Q: The target is a fibronectin type III-like domain-containing protein from Alistipes, and the binder is a minibinder of 75 residues.
Target sequence: MIYNHKPSQYFHPYVLTPSTPLYPFGFGLSYTKYEYSDLKLSTTEIKSGQPVEVELDVRNSGSMDGVEIVQLYIRDRFSTFTRPVKELKDFARVKIKAGETKRVKFTVTPDKLMMLDKDNNPVIEPGEFVIMVGPSSKDEDLLKKSFNVIE
Starting binder: SNFDDFDGFSNEKEFDQPFEGSLDDEIEELVKALRVLRENQGIQNFSPRMKNFIVRLQKKLDELLARRAARRAAQ

This is the structural model for those sequences.
């Protein structure tokens, strides 16, 4: 991977709320560890109007109960020059007790794959789409599986 | 269709349901959800539907924070 050194964007003060506006740092339900595994898609090929079912395991491997926000991103490999590398398309809030594993499910509906063509009409490009699921937008945190839209 | 339901999150309406848990737990979940949404709002274009969802979550969070403050002032 080529390391692209970019100075951190100036962090807008509003995005960085005061460190304890709602809860002290270390409030129990917010600070446990989650492990993501076994990402599966219902199919590797769909027609443009068909959904894809996505599921995976999320384990609370820490000692405290917590709530995880499981994030789902999608990348359209053929439109990297017209879209961000990946876009947040869904998330789920999952309450997971210490030591518990939950099976988390998403449905990728056709609307999550759409873009606007040159005439401002919604279309789904044929080709490969990558589903990415994890606790953050960082590539190293995301499990990945792909499927193809074949028309 | 050109309907406002495009690009919606599958759990969007779940946040409109009664929350099972304490007031503090509900506040924490909304803060976490809003943090994720706002971080991505800075790097991708959200549809009008998703922008409205963020506004709804923020409004709900503001209401819960006011409720907690009122509860604490009554103690």
């Amino acid at each position: 991977m080529i390391y692209n050194h970019k100075p951190s964007q100036y962090f807008h003060p509003y995005v960085l709320t005061p460190s304890t506006p709602l809860y002290p740092f270390g409030f129990g339900l917010s600070y446990t560890k989650y492990e993501y595994s076994d990402l599966k898609l219902s199919t590797t090929e769909i027609k443009s109007g068909q959904p894809v079912e996505v599921e995976l395991d999320v384990r609370n491997s820490g000692s405290m109960d917590g709530v995880e926000i499981v994030q789902l991103y999608i990348r359209d490999r053929f439109s990297t020059f017209t879209r961000p590398v990946k876009e947040l398309k869904d998330f789920a809030r999952v309450k997971i007790k210490a030591g518990e594993t939950k099976r988390v499910k998403f449905t990728v509906t056709p609307d999550k794959l759409m873009m606007l063509d040159k005439d401002n009409n919604p279309v789904i490009e044929p080709g490969e789409f990558v589903i990415m699921v994890g606790p953050s937008s960082k590539d190293e945190d995301l499990l990945k599986k792909s499927f193809n839209v074949i028309e | 269709s050109n309907f406002d339901d495009f690009d919606g999150f599958s759990n969007e309406k779940e946040f409109d349901q009664p929350f099972e848990g304490s007031l503090d737990d509900e506040i924490e979940e909304l803060v976490k959800a809003l943090r994720v949404l706002r971080e991505n709002q800075g790097i991708q274009n959200f549809s009008p539907r998703m922008k409205n969802f963020i506004v709804r979550l923020q409004k709900k969070l503001d209401e819960l924070l006011a409720r907690r403050a009122a509860r604490r002032a009554a103690q």
Every structure and every outcome discussed here is computed, not measured. The starting binder is the first current lead. Step one changes two of its residues: S10→F in the N-terminal loop and V36→Y in helix 2. What happens?

A: The double mutant ranks far worse, so the current lead stays as it is. In the lead, S10 hydrogen-bonds to the target's D90, through its backbone as well as its side chain, while V36 packs against I69 and Q71 on neighboring strands. With both mutations the model can't settle on how the binder sits, so no new contacts can be trusted. Phenylalanine can't replace the serine's side-chain hydrogen bond, which may be part of the loss, but the pair doesn't show which mutation matters more.

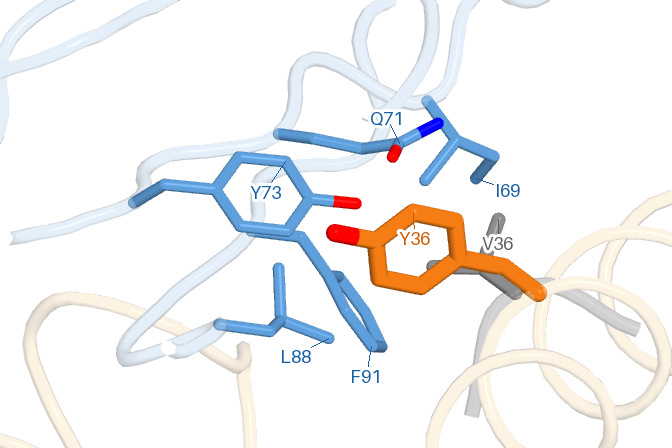
V36→Y laid onto the earlier design's pose, with the old side chain in gray, the new one in orange and target residues I69, Q71, Y73, L88 and F91 in blue. Only one of the repeated predictions is pictured each time, with dashes for its possible hydrogen bonds; a bond that most other predictions lack is treated as absent in the text.

Q: Next come I27→R and E28→D, side by side in helix 2. Does the pair help?

A: It makes almost no difference: the variant ranks about level with the current lead, which is kept. I27 has no steady contact with the target, and neither does R27. E28 hydrogen-bonds to S30 in a target loop; D28 bonds to the adjacent Y31 instead. The pose shifts, so K32 gains a salt bridge with the target's E68 while A33 loses its packing on F91. Aspartate keeps the acidic group on a shorter side chain, which may be why a polar contact survives here.

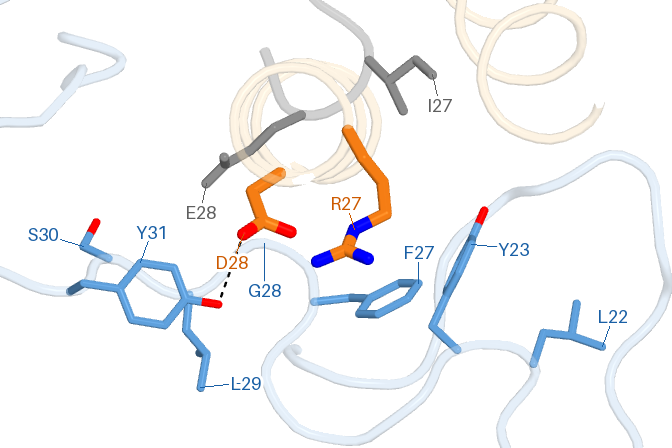
E28→D and I27→R beside target residues L22, Y23, F27, G28, L29, S30 and Y31.

Q: Now E14→A in helix 1 is paired with E29→Y in helix 2. How does that rank?

A: Far worse, and neither mutation is carried forward. E14 makes only slight contact with the target's R93. E29 does more, forming a salt bridge with R93 and packing against it and V67. The modelled pose is no longer confident once both are changed. Both mutations remove a negative charge near a positive target residue, a plausible cost, but this step can't say whether either would be tolerated alone.

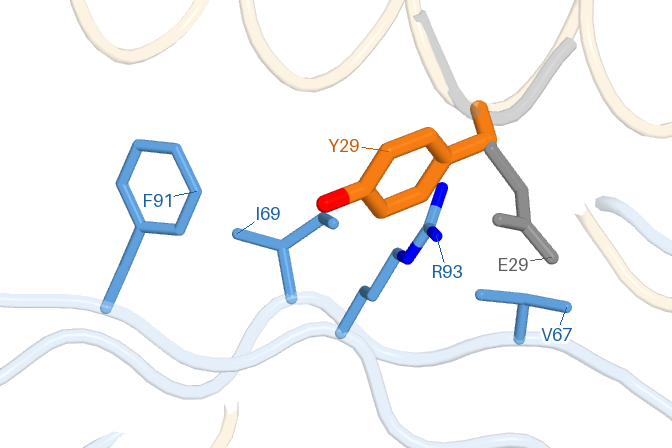
E29→Y laid onto the earlier design's pose, near target residues V67, I69, F91 and R93.

Q: Two loop positions follow, G8→E and N11→E. What do two new acids do there?

A: Predicted affinity is much lower, and the current lead stands. G8 uses its backbone to hydrogen-bond with the target's K112, and the side chain of N11 bonds to the backbone of F91. The variant has no reliable pose, so the fate of either bond is unknown. Both glutamates are larger than the residues they replace and may not fit where the loop meets the target, though the two effects can't be separated.

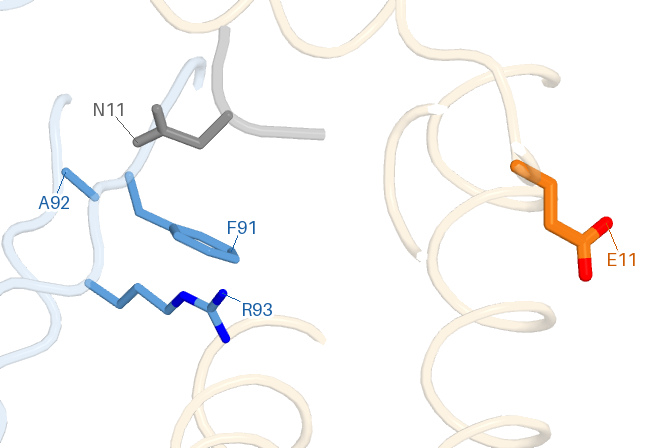
N11→E laid onto the earlier design's pose, near target residues F91, A92 and R93.

Q: What about D7→R in the loop, together with E14→Y in helix 1?

A: This pair is predicted to bind far worse and is dropped. D7 forms a salt bridge with the target's K89 and a backbone hydrogen bond to D111, although its own negative charge lies close to D111. E14 again offers just a light touch on R93. No confident placement comes out of the model. Arginine at position 7 would set a positive charge near K89, a likely repulsion, but E14→Y may contribute too.

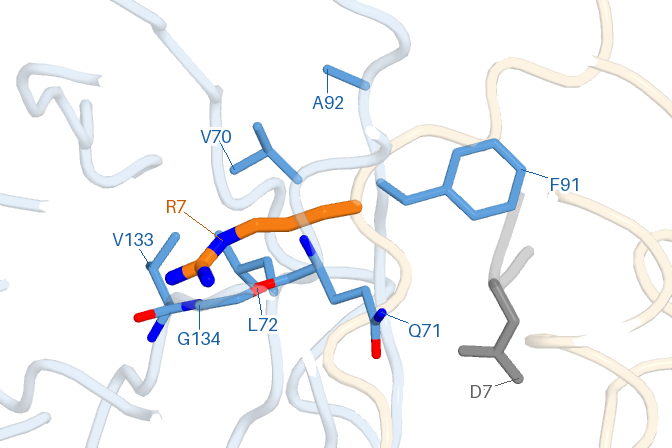
D7→R laid onto the earlier design's pose, with target residues V70, Q71, L72, F91, A92, V133 and G134.

Q: Step six takes L23→V in helix 2 and Q44→E in the loop after it. Better or worse?

A: Worse by a wide margin, so the current lead is unchanged. L23 has no steady contact with the target. Q44 packs on E87 and L88, and its side chain hydrogen-bonds to the backbone of L88. The variant's pose is too uncertain to read. Glutamate is nearly the same size as glutamine but negatively charged, so repulsion from E87 is a reasonable suspicion. L23→V could also matter within the binder itself.

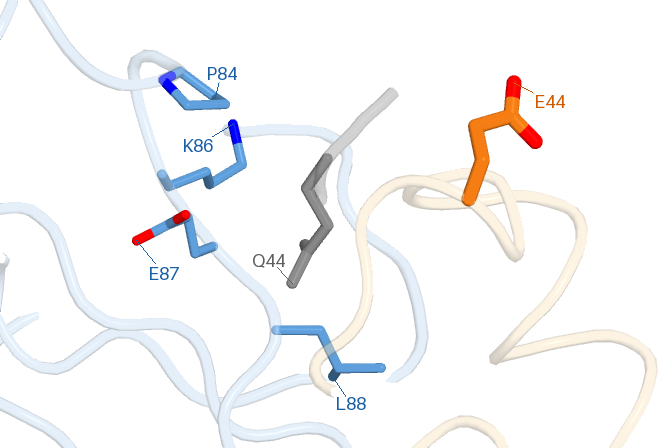
Q44→E laid onto the earlier design's pose, near target residues P84, K86, E87 and L88.

Q: Then F9→Y in the loop is combined with E14→I in helix 1. Does one added hydroxyl matter at position 9?

A: The pair ranks far worse and isn't kept. F9 packs across four target strand residues: L88, K89, D90 and F91. In the shifted pose, Y9 only grazes D90. I14, by contrast, packs on R93 more firmly than E14 did. The tyrosine's polar hydroxyl may suit this largely buried contact poorly, but the loss of E14's charge came in the same step.

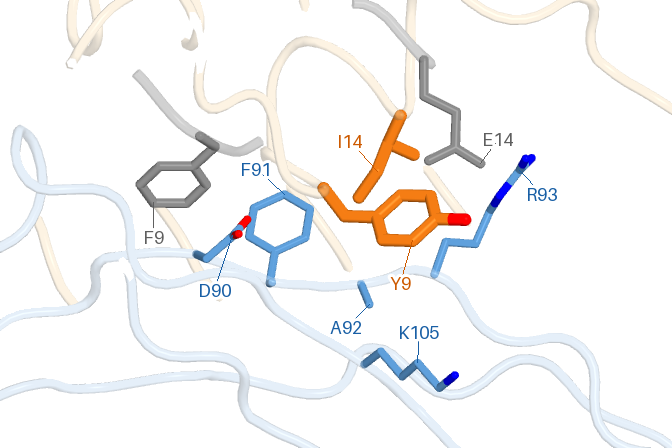
F9→Y and E14→I, with the old binder laid onto the new pose, near target residues D90, F91, A92, R93 and K105.

Q: Next, R35→I and L37→Y, both in helix 2. What is the outcome?

A: Predicted affinity falls a long way, and the current lead holds. R35 has no steady target contact at this stage, whereas L37 packs on the target's F91. The model gives no dependable pose for the variant. Tyrosine brings a hydroxyl to what was a purely greasy contact, a possible reason for the drop, though R35→I can't be excluded.

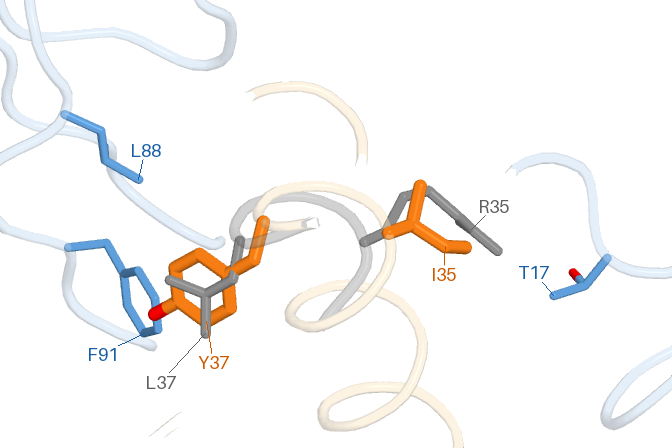
L37→Y and R35→I laid onto the earlier design's pose, near target residues T17, L88 and F91.

Q: F6→K in the loop now goes in with E14→A. How does it fare?

A: It is predicted to bind much worse, and both mutations are discarded. F6 packs on D111 and M114, at the helical edge of the target site, and E14 lightly touches R93. Neither new residue can be placed with confidence. Lysine could in principle pair with D111, but it gives up the aromatic surface next to M114. E14→A was also present in an earlier step that ranked far worse, so it remains a suspect.

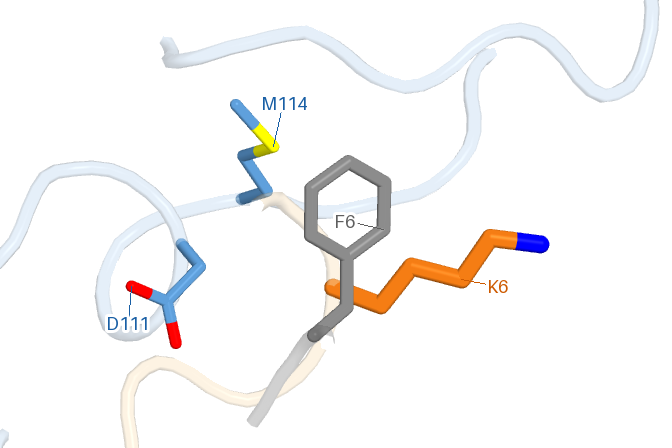
F6→K laid onto the earlier design's pose, near target residues D111 and M114.

Q: E29→Y returns, this time with I43→R near the end of helix 2. Does the new partner change anything?

A: Yes: this variant ranks better and becomes the current lead. E29 had a salt bridge with R93 and packed on V67 and R93. Y29 gives up the salt bridge but packs on I69 and R93. I43 had no steady contact; R43 lightly meets Y73, P84, K86 and S137 as the pose shifts. An aromatic ring can rest against both a greasy isoleucine and an arginine, which may offset the lost charge pair. The gain belongs to the pair, but E29→Y is evidently not ruinous by itself.

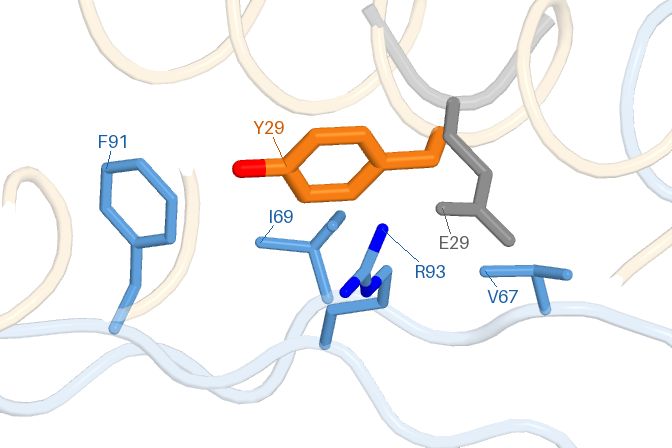
E29→Y near target residues V67, I69, F91 and R93.

Q: Starting from that new lead, G8→Y and V36→S are tried. What follows?

A: The result ranks far worse, so the lead with Y29 and R43 stays. G8 still makes its backbone hydrogen bond to K112, and V36 now packs on Q71 and L88. The variant has no trustworthy pose. Serine is smaller and more polar than valine, so it offers less greasy surface to the strands, while tyrosine puts bulk where glycine had none. Either could be harmful.

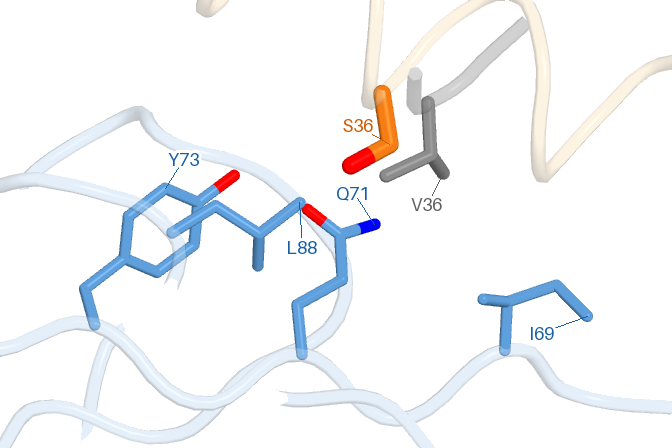
V36→S near target residues I69, Q71, Y73 and L88.

Q: Next are R35→K and R43→Y, both in helix 2. Does lysine stand in for arginine?

A: The pair is predicted to bind far worse, and the lead keeps both arginines. In this lead, R35 hydrogen-bonds to the backbone of Y23 and packs on L29; K35 only packs on Y23. R43's light contacts disappear with Y43. The pose also shifts: N40 gains a hydrogen bond to the backbone of L88, but D25 loses its salt bridge with K95, E28 its packing on V67 and A33 its packing on F91. Those wider losses fit the poor ranking, though their cause can't be assigned to one mutation.

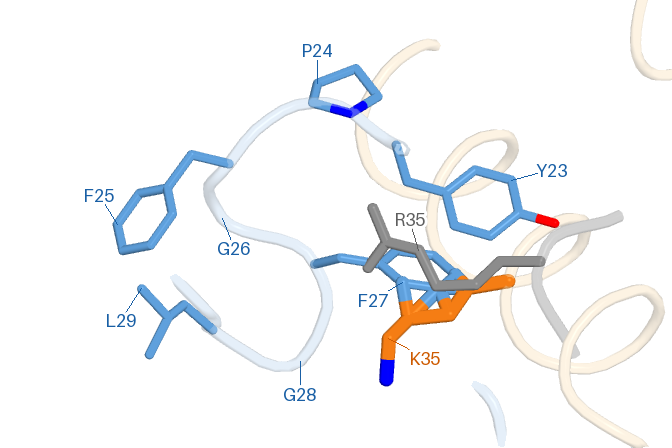
R35→K near target residues Y23, P24, F25, G26, F27, G28 and L29.

Q: Position 35 is changed again, R35→V, along with L37→F. Where does this land?

A: Roughly level with the current lead, so nothing is carried forward. V35 loses the contacts that R35 had with Y23 and L29. F37, however, packs on V15 and L88 as well as F91, where L37 reached only F91. The pose shifts and N40 no longer packs on L88. The larger greasy side chain may make up for what is lost at position 35, which would leave the total about even.

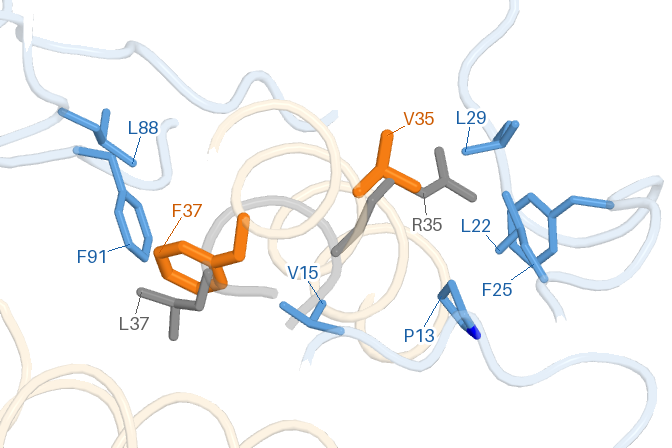
R35→V and L37→F near target residues P13, V15, L22, F25, L29, L88 and F91.

Q: E14→R in helix 1 and E28→H in helix 2 come next. What do they do?

A: Predicted affinity is much lower, and the lead is unchanged. In this lead, E14 forms a salt bridge with the target's R93 and E28 packs on V67. Neither replacement has a confident position. Arginine at 14 would face R93 with the same charge, so repulsion is a likely factor, but the histidine arrived alongside it.

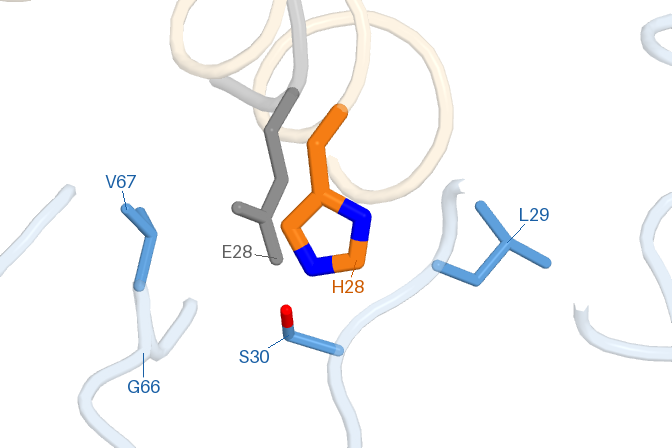
E28→H near target residues L29, S30, G66 and V67.

Q: Now K32→M in helix 2 joins Q44→D in the loop. Does a greasier residue 32 pay off?

A: Not in this combination, which ranks far worse and is rejected. K32 packs on L29 and I69 and hydrogen-bonds to the backbone of V67. M32 packs on more residues, I69, Q71, L88 and F91, but has no such bond. D44 loses all steady contact, where Q44 had packed on E87 and L88 and bonded to the backbone of L88. As the pose shifts, F9 lets go of L88, D25 of K95 and E28 of V67. Aspartate is shorter than glutamine and shares E87's charge, a plausible part of the problem.

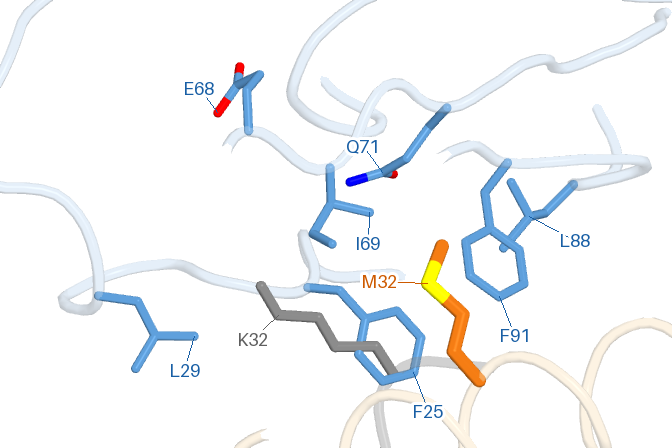
K32→M near target residues F25, L29, E68, I69, Q71, L88 and F91.

Q: What about F19→K in the loop with E28→I in helix 2?

A: The variant ranks worse, though not drastically, and the lead stays. F19 packs on R93; K19 makes no steady contact. E28 packs on V67, while I28 moves to G28. In the shifted pose E26 gains a salt bridge with R93, but V36 and Q44 both lose their packing on L88. A lysine near R93 risks like-charge repulsion, which may explain why residue 19 lets go.

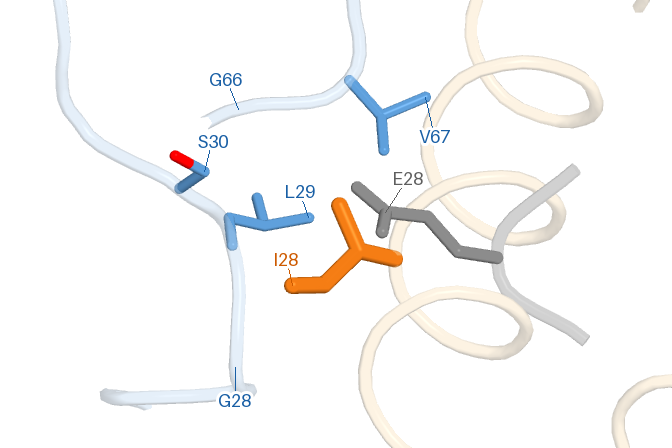
E28→I near target residues G28, L29, S30, G66 and V67.

Q: Back in the N-terminal loop, F6→Y is paired with G8→R. How does that turn out?

A: It is predicted to bind far worse and is set aside. F6 packs on M114 in this lead, and G8 makes its backbone hydrogen bond to K112. The model finds no confident pose for the double mutant. Arginine is both bulky and positively charged, an awkward neighbor for K112, but the step alone doesn't clear F6→Y.

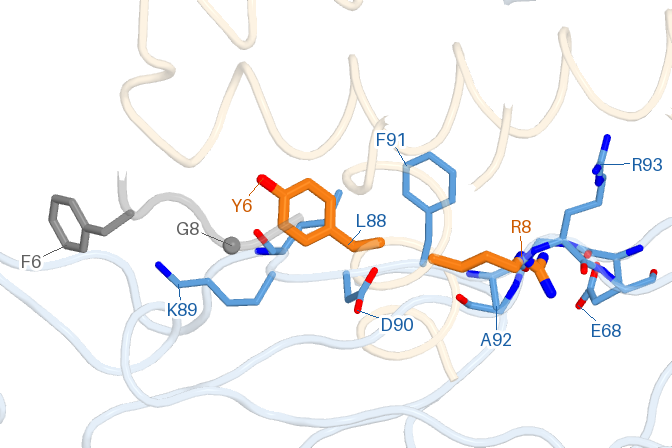
F6→Y and G8→R laid onto the earlier design's pose, near target residues E68, I69, V70, L88, K89, D90, F91, A92, R93 and V94.

Q: F6→Y is kept in play, now with N11→G and with G8 left alone. What is the result?

A: This one ranks far better and becomes the current lead. Y6 has no steady contact, whereas F6 packed on M114. N11 bonded to the backbone of F91 and packed on it; G11 instead makes a backbone hydrogen bond to D90. E14 also gains packing on A92 and a hydrogen bond to the backbone of R93. Glycine's small size and flexibility may let the loop sit closer, but the improvement belongs to the pair.

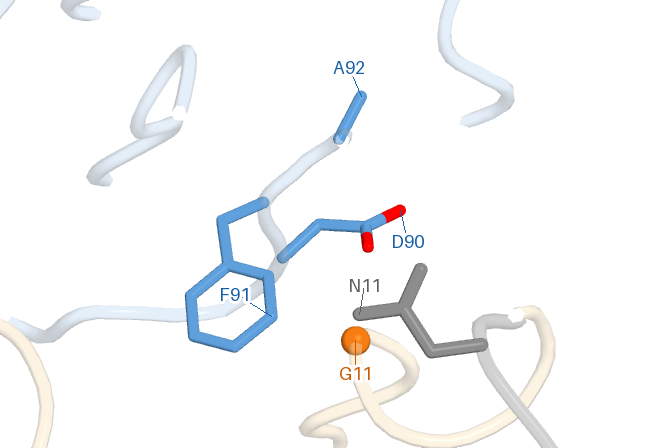
N11→G near target residues D90, F91 and A92.

Q: Which design is best overall, and what does it carry?

A: The last one described. It has F6→Y, N11→G, E29→Y and I43→R, and it ranks far better than the starting binder, with a confident predicted interface.
Best design: SNFDDYDGFSGEKEFDQPFEGSLDDEIEYLVKALRVLRENQGRQNFSPRMKNFIVRLQKKLDELLARRAARRAAQ

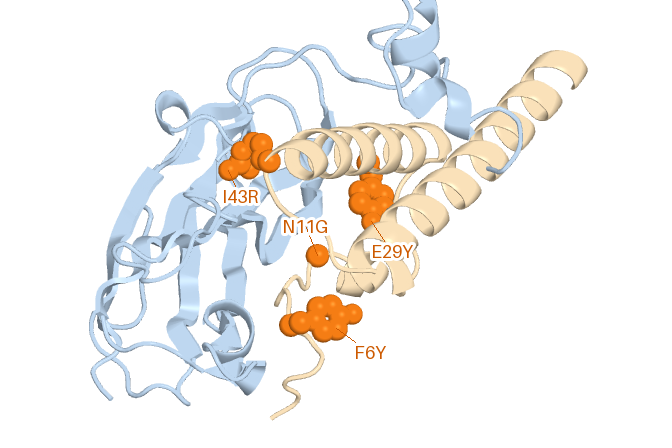
The whole final complex, with the target in pale blue, the binder in pale orange and the side chains that differ from the start as orange spheres.

Q: So what does this target want from a binder?

A: The predictions favor a loop that follows the target's 88–93 strand, with helix 2 lying across the neighboring strands. In the loop, F9 should stay a plain aromatic, and G8 is best left as glycine: glutamate, tyrosine and arginine there each came with a far worse ranking, always beside another mutation. Glycine also looks good at 11, with F6→Y alongside. Position 14 favors an acid near R93, since alanine, tyrosine, isoleucine and arginine all appeared in far worse pairs.

In helix 2, the favored pattern is greasy side chains at 36 and 37 against I69, Q71 and F91, an aromatic at 29 over I69 and R93, and arginine at 43. K32, with its reach to the backbone of V67, is worth keeping. At 28, glutamate is the safest choice; aspartate came out about even, while histidine and isoleucine were in pairs that ranked lower. Just after the helix, Q44 should stay neutral and polar, as both acids tried near E87 ranked far worse in their pairs.

The main things to avoid are positive charge facing K89 or R93, negative charge beside E87, and bulk at G8. Because every step changed two residues, these remain leanings, not proven rules for single positions.